A minibinder against a Dickeya LprI-like domain

The surface covered by the binder is built mostly from helices of the target, a lysozyme inhibitor LprI-like N-terminal domain-containing protein from Dickeya. It mixes aromatic and aliphatic side chains with lysines, and includes a loop bearing a glutamine and an aspartate. The binder is a helical protein of 68 residues. All structures and outcomes here come from computational prediction, and real binding may differ.

Target sequence: MKKKVSLLLLLFPLTGMTAAIDKNHSDIYQQYYAKMVGNVCNNLTNKDSEMGIYQCATLMKKDADAKLTARINEINQELSQLSDDDDKEFIKSFKEDQLQWERYRNKRCKLRVANLEQDSPQYISETFLCQAVESYRRIEVLIDEPDRP

Starting binder: MASDASLLNAMTFRVRAYLQANDIELTDEEEEDWLEFMKEVFDAEKDDPDFDVVDVVFETIDYIERKQ

Backbone model:
Amino acid sequence: MKKKVSLLLLLFPLTGMTAAIDKNHSDIYQQYYAKMVGNVCNNLTNKDSEMGIYQCATLMKKDADAKLTARINEINQELSQLSDDDDKEFIKSFKEDQLQWERYRNKRCKLRVANLEQDSPQYISETFLCQAVESYRRIEVLIDEPDRP
Amino acid sequence: MASDASLLNAMTFRVRAYLQANDIELTDEEEEDWLEFMKEVFDAEKDDPDFDVVDVVFETIDYIERKQ
């Protein structure tokens, strides 16, 4: 559907338009942050500050990873109750698919922060935000997939 | 290229920011414990070609929470 933009130049440094076209805050990452900031992060103060964004991104990563683990466990439990040989092969294929997705997330998020120094304030926060968002997106995919017979 | 000291300082700051965000209060002994854990993980992983400070921070947060 929507393509991520790998690098965004600031075209309008004034408020209003800058956050919407900032490539470090792509449409999809900004959408998830906005969705979760009043949910996962509602107890934080100063959510627009650099520290607040880091704190929220870290909470989002914990939340997303926990929910993804729970969904994967739910899928595995449902599939393990089926006894056909085809079901066992499907379960193996699902686990392989999930492993490859984890490699995708790691590589994707390393690419997003490739130009940041690892000791910079933004490196860890942007990485956690990316990892959280990719996990939320994966959960949405796994609601309808794998499709069980 | 960031020094080991600069990386350790950045990771320490981020672990502390997480603890603050979750209202996790630790004794001096508990703080010394996770700092030592984090240093050991960092030293074990820093020479890996795939090394990333975010893994050390997250592992340290997980370590702290398991001991809660």

At the start, the binder's first helix runs from the target's Gln118–Asp119 loop across Met51, Tyr54 and Gln55. Its third helix lies against the target's Tyr123, Ile124, Thr127 and Phe128. Every change is made in the binder, and each mutant is built on and compared with the baseline, the best design so far.

1. L7F ranks far lower than the starting design. The binder's Leu7, in the first helix, rests against the target's Gln118 and Asp119, and phenylalanine touches the same pair. The contacts do not explain the loss, though a rigid ring may fit this loop less well.

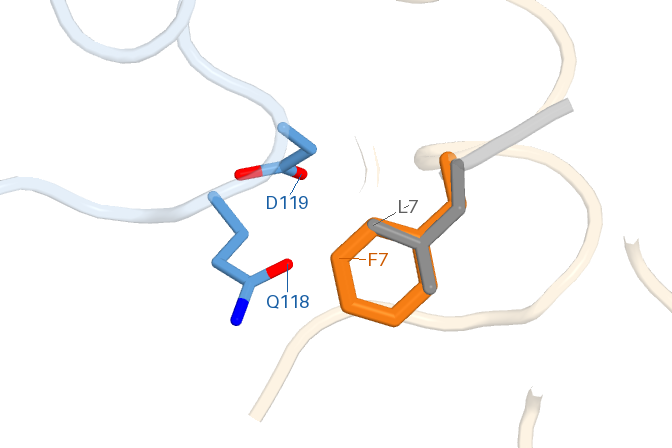
L7F beside the target's Gln118 and Asp119, with the old side chain gray, the new one orange and target residues blue. Throughout, dashed lines are the polar contacts of just the one model drawn; the discussion ignores those that don't recur across predictions.

2. L7I/F58K is greatly inferior by the score. The model no longer places the binder with confidence, so new contacts cannot be read. In the third helix, Phe58 had lain against the target's Lys61, Lys62 and Phe128. A lysine there could be repelled, but the altered branching at position 7 may also matter.

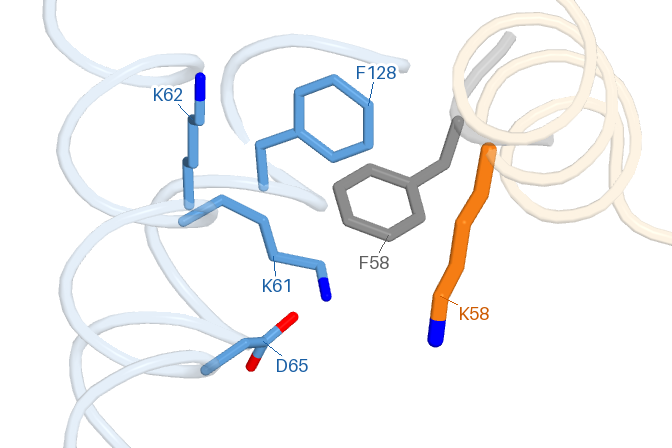
F58K with the target's Lys61, Lys62 and Phe128.

3. F13H lowers the predicted affinity. Both rings, borne on the binder's first helix, contact the target's Met51. Histidine is smaller and more polar, and is probably a poorer partner for the nonpolar methionine.

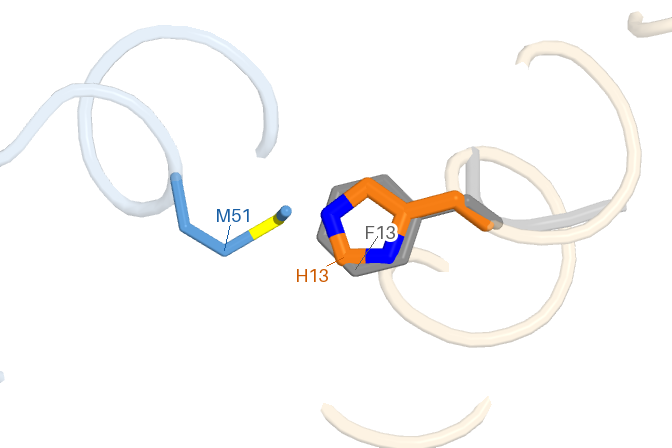
F13H next to the target's Met51.

4. R14A/E65D is computed to be favorable and becomes the baseline. The binder's Arg14 had hydrogen bonds involving the target's Tyr54 and Pro121. Alanine gives these up but still touches Tyr54 and Ile124, while the binder's Asp65 keeps the salt bridge to the target's Lys62. Elsewhere, the binder's Phe13 reaches Tyr54, Ala21 reaches Leu59, and Phe51 gains a backbone hydrogen bond with Gln118. Shorter side chains may let the binder settle closer, although neither change is tested alone.

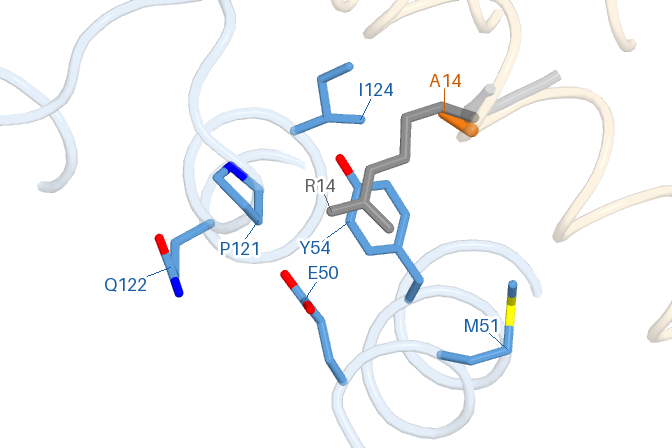
R14A among the target's Tyr54, Pro121 and Ile124.

5. S6Y/F13V ranks lower. In the first helix, Tyr6 still touches the target's Asp119 but lacks the hydrogen bond made by serine, and Val13 only grazes the target's Met51 and Tyr54. The binder's Phe51 also loses its bond to Gln118. Either change could be responsible.

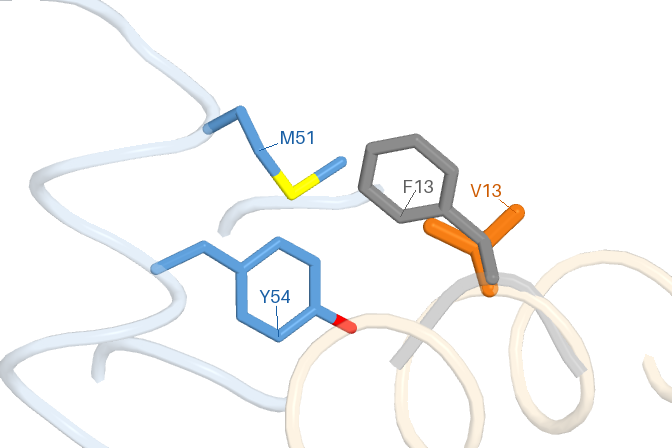
F13V facing the target's Met51 and Tyr54.

6. M11I/A17T leaves the score essentially unchanged and is not kept. In the first helix, position 11 loses its faint contact with the target's Ile124, while Thr17 adds Gln55 to the contact with Tyr54. Gains elsewhere, including a salt bridge from the binder's Asp55 to the target's Lys110, appear to offset losses at Tyr54, Gln118 and Tyr123.

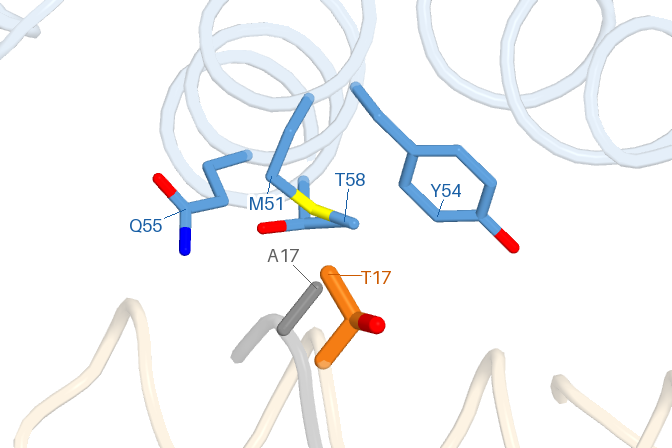
A17T near the target's Tyr54 and Gln55.

7. D52E/D65E is computed to be unfavorable. In the loop before the third helix, Glu52 keeps a hydrogen bond to the target's Tyr123 and forms a salt bridge with Lys110. The restored Glu65 still pairs with the target's Lys62. However, the binder's Phe51 and Val53 both lose their backbone hydrogen bonds with Gln118, suggesting that the added salt bridge does not repay a disturbed loop.

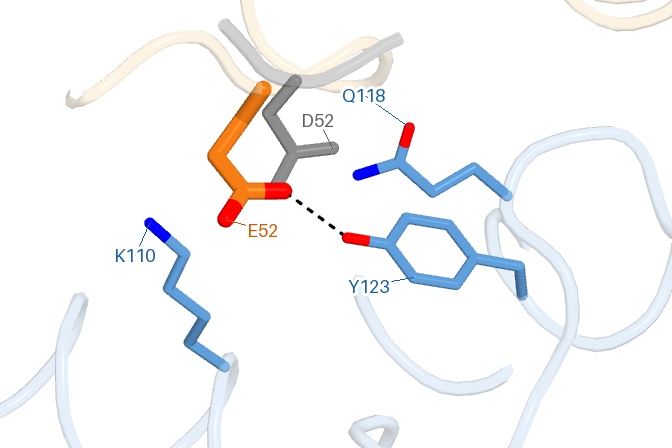
D52E with the target's Lys110, Gln118 and Tyr123.

8. D43E/F58W raises the predicted affinity, and both changes are carried forward. Position 43, in the second helix, has no lasting contact with the target in either form. The binder's Phe58 touches the target's Lys61 and Phe128 in the baseline, and tryptophan covers Lys62 as well. A broad indole suits the hydrocarbon stems of lysines, making it the likelier contributor, though this is not isolated.

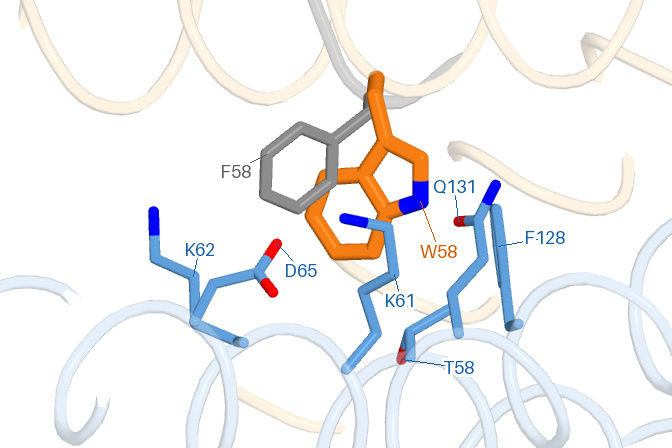
F58W against the target's Lys61, Lys62 and Phe128.

9. Q20Y/V54I is inferior by the score. Tyr20, in the first helix, leans on the target's Gln55 but loses glutamine's hydrogen bond to it and the contact with Met51. The binder's Ile54, in the third helix, meets the same target residues as valine: Tyr123, Ile124, Thr127 and Phe128. The lost bond, crowding by isoleucine, or both could account for the result.

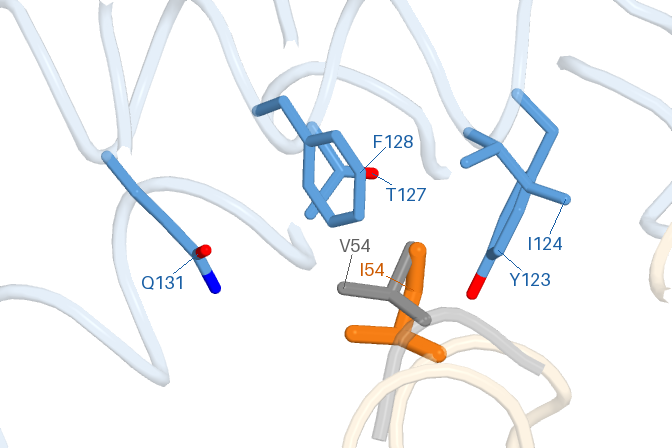
V54I among the target's Tyr123, Ile124, Thr127 and Phe128.

10. A17G decreases the predicted affinity. The binder's Ala17 nestles among the target's Met51, Tyr54 and Gln55, whereas glycine makes only a backbone hydrogen bond with Gln55. Removing the methyl group probably leaves a gap and may loosen the helix, consistent with the tolerance of threonine in mutant 6.

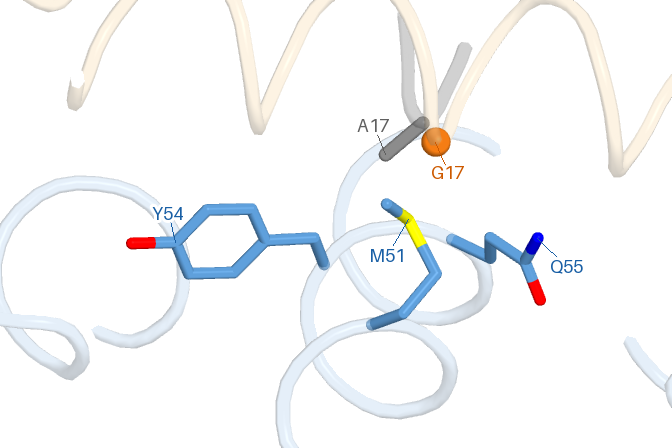
A17G beside the target's Met51, Tyr54 and Gln55.

11. M11F/W58F ranks far lower. The binder's Phe11 presses on the target's Ile124, which methionine only brushes, and Phe58 keeps tryptophan's three partners. Despite small gains elsewhere, the links from the binder's Phe51 to Gln118, Asp52 to Lys110 (as a salt bridge) and Ala21 to Leu59 disappear. The binder may be shifting, but the cause cannot be assigned to one change.

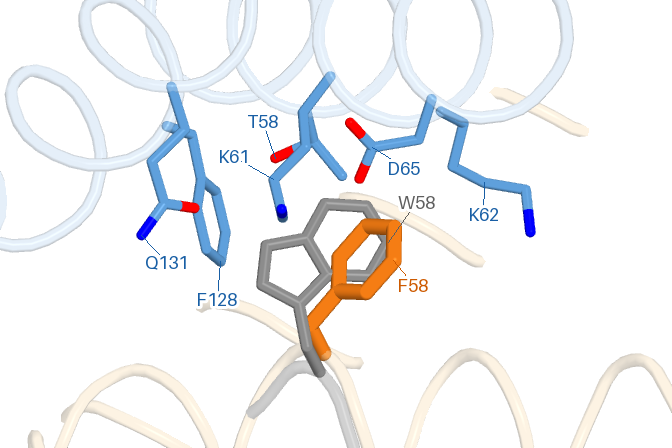
W58F with the target's Lys61, Lys62 and Phe128.

12. M11L is computed to be strongly unfavorable. Like methionine, leucine scarcely reaches the target's Ile124. Yet the binder's Phe51 and Val53 lose their backbone bonds with Gln118, and Asp52 no longer rests on Tyr123. Position 11 may help position the binder's loop, with side-chain shape mattering in a way the contacts leave unexplained, since isoleucine was tolerated in mutant 6.

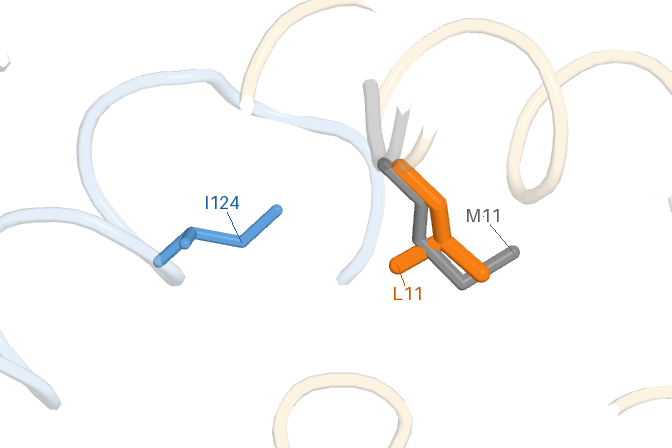
M11L near the target's Ile124.

13. A10I/D52H sharply decreases the predicted affinity. In the first helix, Ile10 extends alanine's contact with the target's Asp119 to Ser120, Pro121 and Ile124. His52 keeps the hydrogen bond to Tyr123 but not the salt bridge that Asp52 makes with the target's Lys110 in this baseline. Both backbone bonds with Gln118 also vanish. The extra bulk may act as a wedge, and the lost charge may add to the cost.

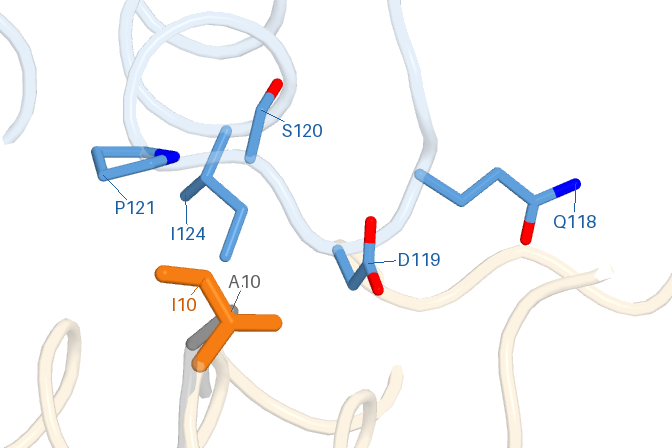
A10I along the target's Asp119, Ser120, Pro121 and Ile124.

14. D52R/V54L is far inferior by the score. The binder's Arg52 sets a positive charge against the target's Lys110, losing the salt bridge and the hydrogen bond to Tyr123. Leu54 retains only the target's Thr127 and Phe128, and the binder's Tyr18 leaves the target's Thr58. Charge repulsion and poor fit are both plausible.

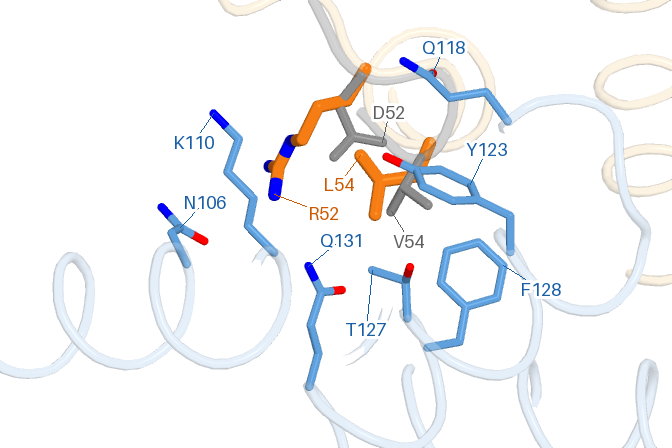
D52R/V54L with the target's Lys110, Tyr123, Thr127 and Phe128.

15. L7N ranks much lower. Asparagine makes only glancing contact with the target's Gln118 and Asp119, and the backbone bonds from the binder's Phe51 and Val53 to Gln118 are lost. Together with mutants 1 and 2, this suggests that leucine's shape and nonpolar character help seat the target's loop.

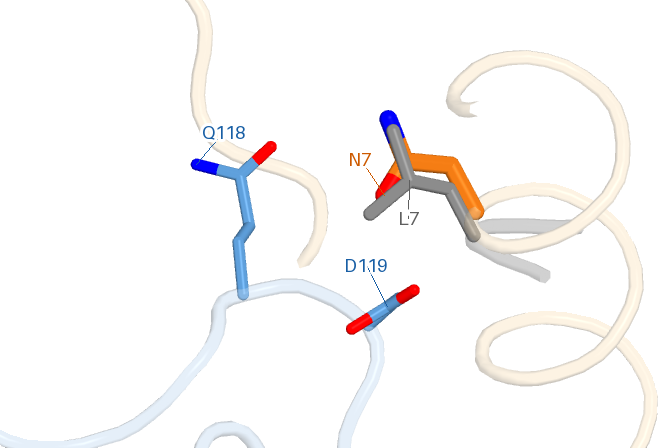
L7N beside the target's Gln118 and Asp119.

16. V54A is superior by the score and becomes the baseline. Of valine's four partners on the target, Tyr123, Ile124, Thr127 and Phe128, alanine keeps only Thr127. Fewer contacts can thus accompany a better prediction. The site is probably cramped, which also fits the lower ranks of the mutants carrying isoleucine or leucine here.

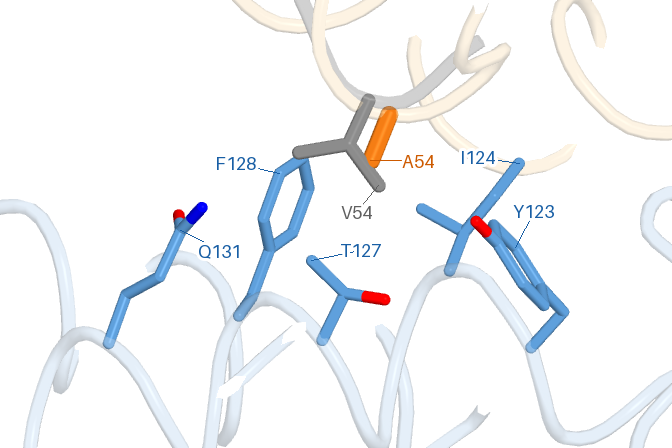
V54A facing the target's Tyr123, Ile124, Thr127 and Phe128.

17. F13M/L19V ranks about level with the baseline and is not adopted. The binder's Phe13 touches the target's Glu50, Met51 and Tyr54, and methionine keeps all but Met51. Position 19, also in the first helix, stays clear of the target. The binder's Ala17 loses Met51 while Ala54 gains Phe128. A long nonpolar chain seems able to stand in for the ring.

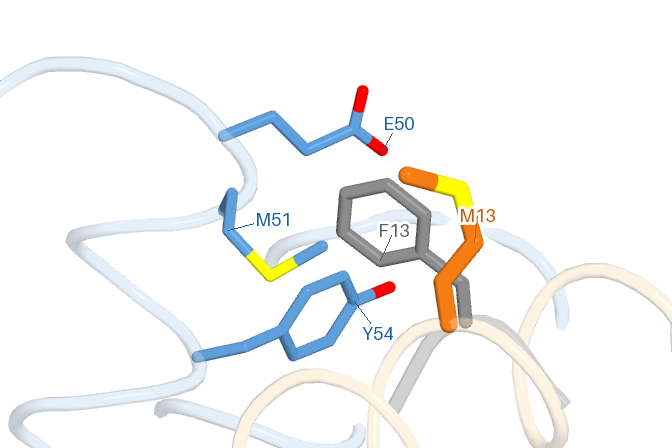
F13M with the target's Glu50, Met51 and Tyr54.

The best design is mutant 16, carrying R14A/D43E/V54A/F58W/E65D. It ranks far above the start, and its interface is predicted with confidence.

Final binder: MASDASLLNAMTFAVRAYLQANDIELTDEEEEDWLEFMKEVFEAEKDDPDFDVADVVWETIDYIDRKQ

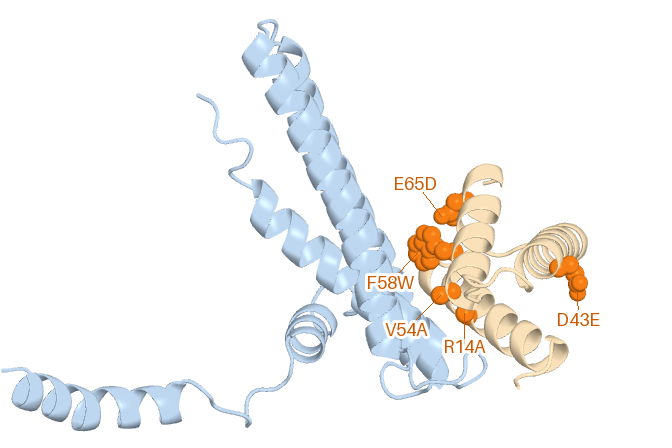
The final complex, with the target pale blue, the binder pale orange and the side chains that differ from the start as orange spheres.

Along the binder's first helix, the predictions favor leucine at position 7 against the target's Gln118–Asp119 loop, methionine retained at 11, and a large nonpolar side chain at 13 beside the target's Met51 and Tyr54. Small residues suit positions 10, 14 and 17, though glycine at 17 is too little. Ser6 and Gln20 supply hydrogen bonds to the target's Asp119 and Gln55.

In the binder's loop and third helix, the favored pattern is aspartate at 52 for the target's Lys110 and Tyr123, alanine at 54, and a broad aromatic at 58 over the target's Lys61, Lys62 and Phe128. The preferences at 6, 10, 14, 20, 52 and 58 rest on paired changes and are less certain. The predictions argue against positive charge facing the target's lysines, bulk at position 54, and changes that disturb the backbone hydrogen bonds from the binder's Phe51 and Val53 to the target's Gln118.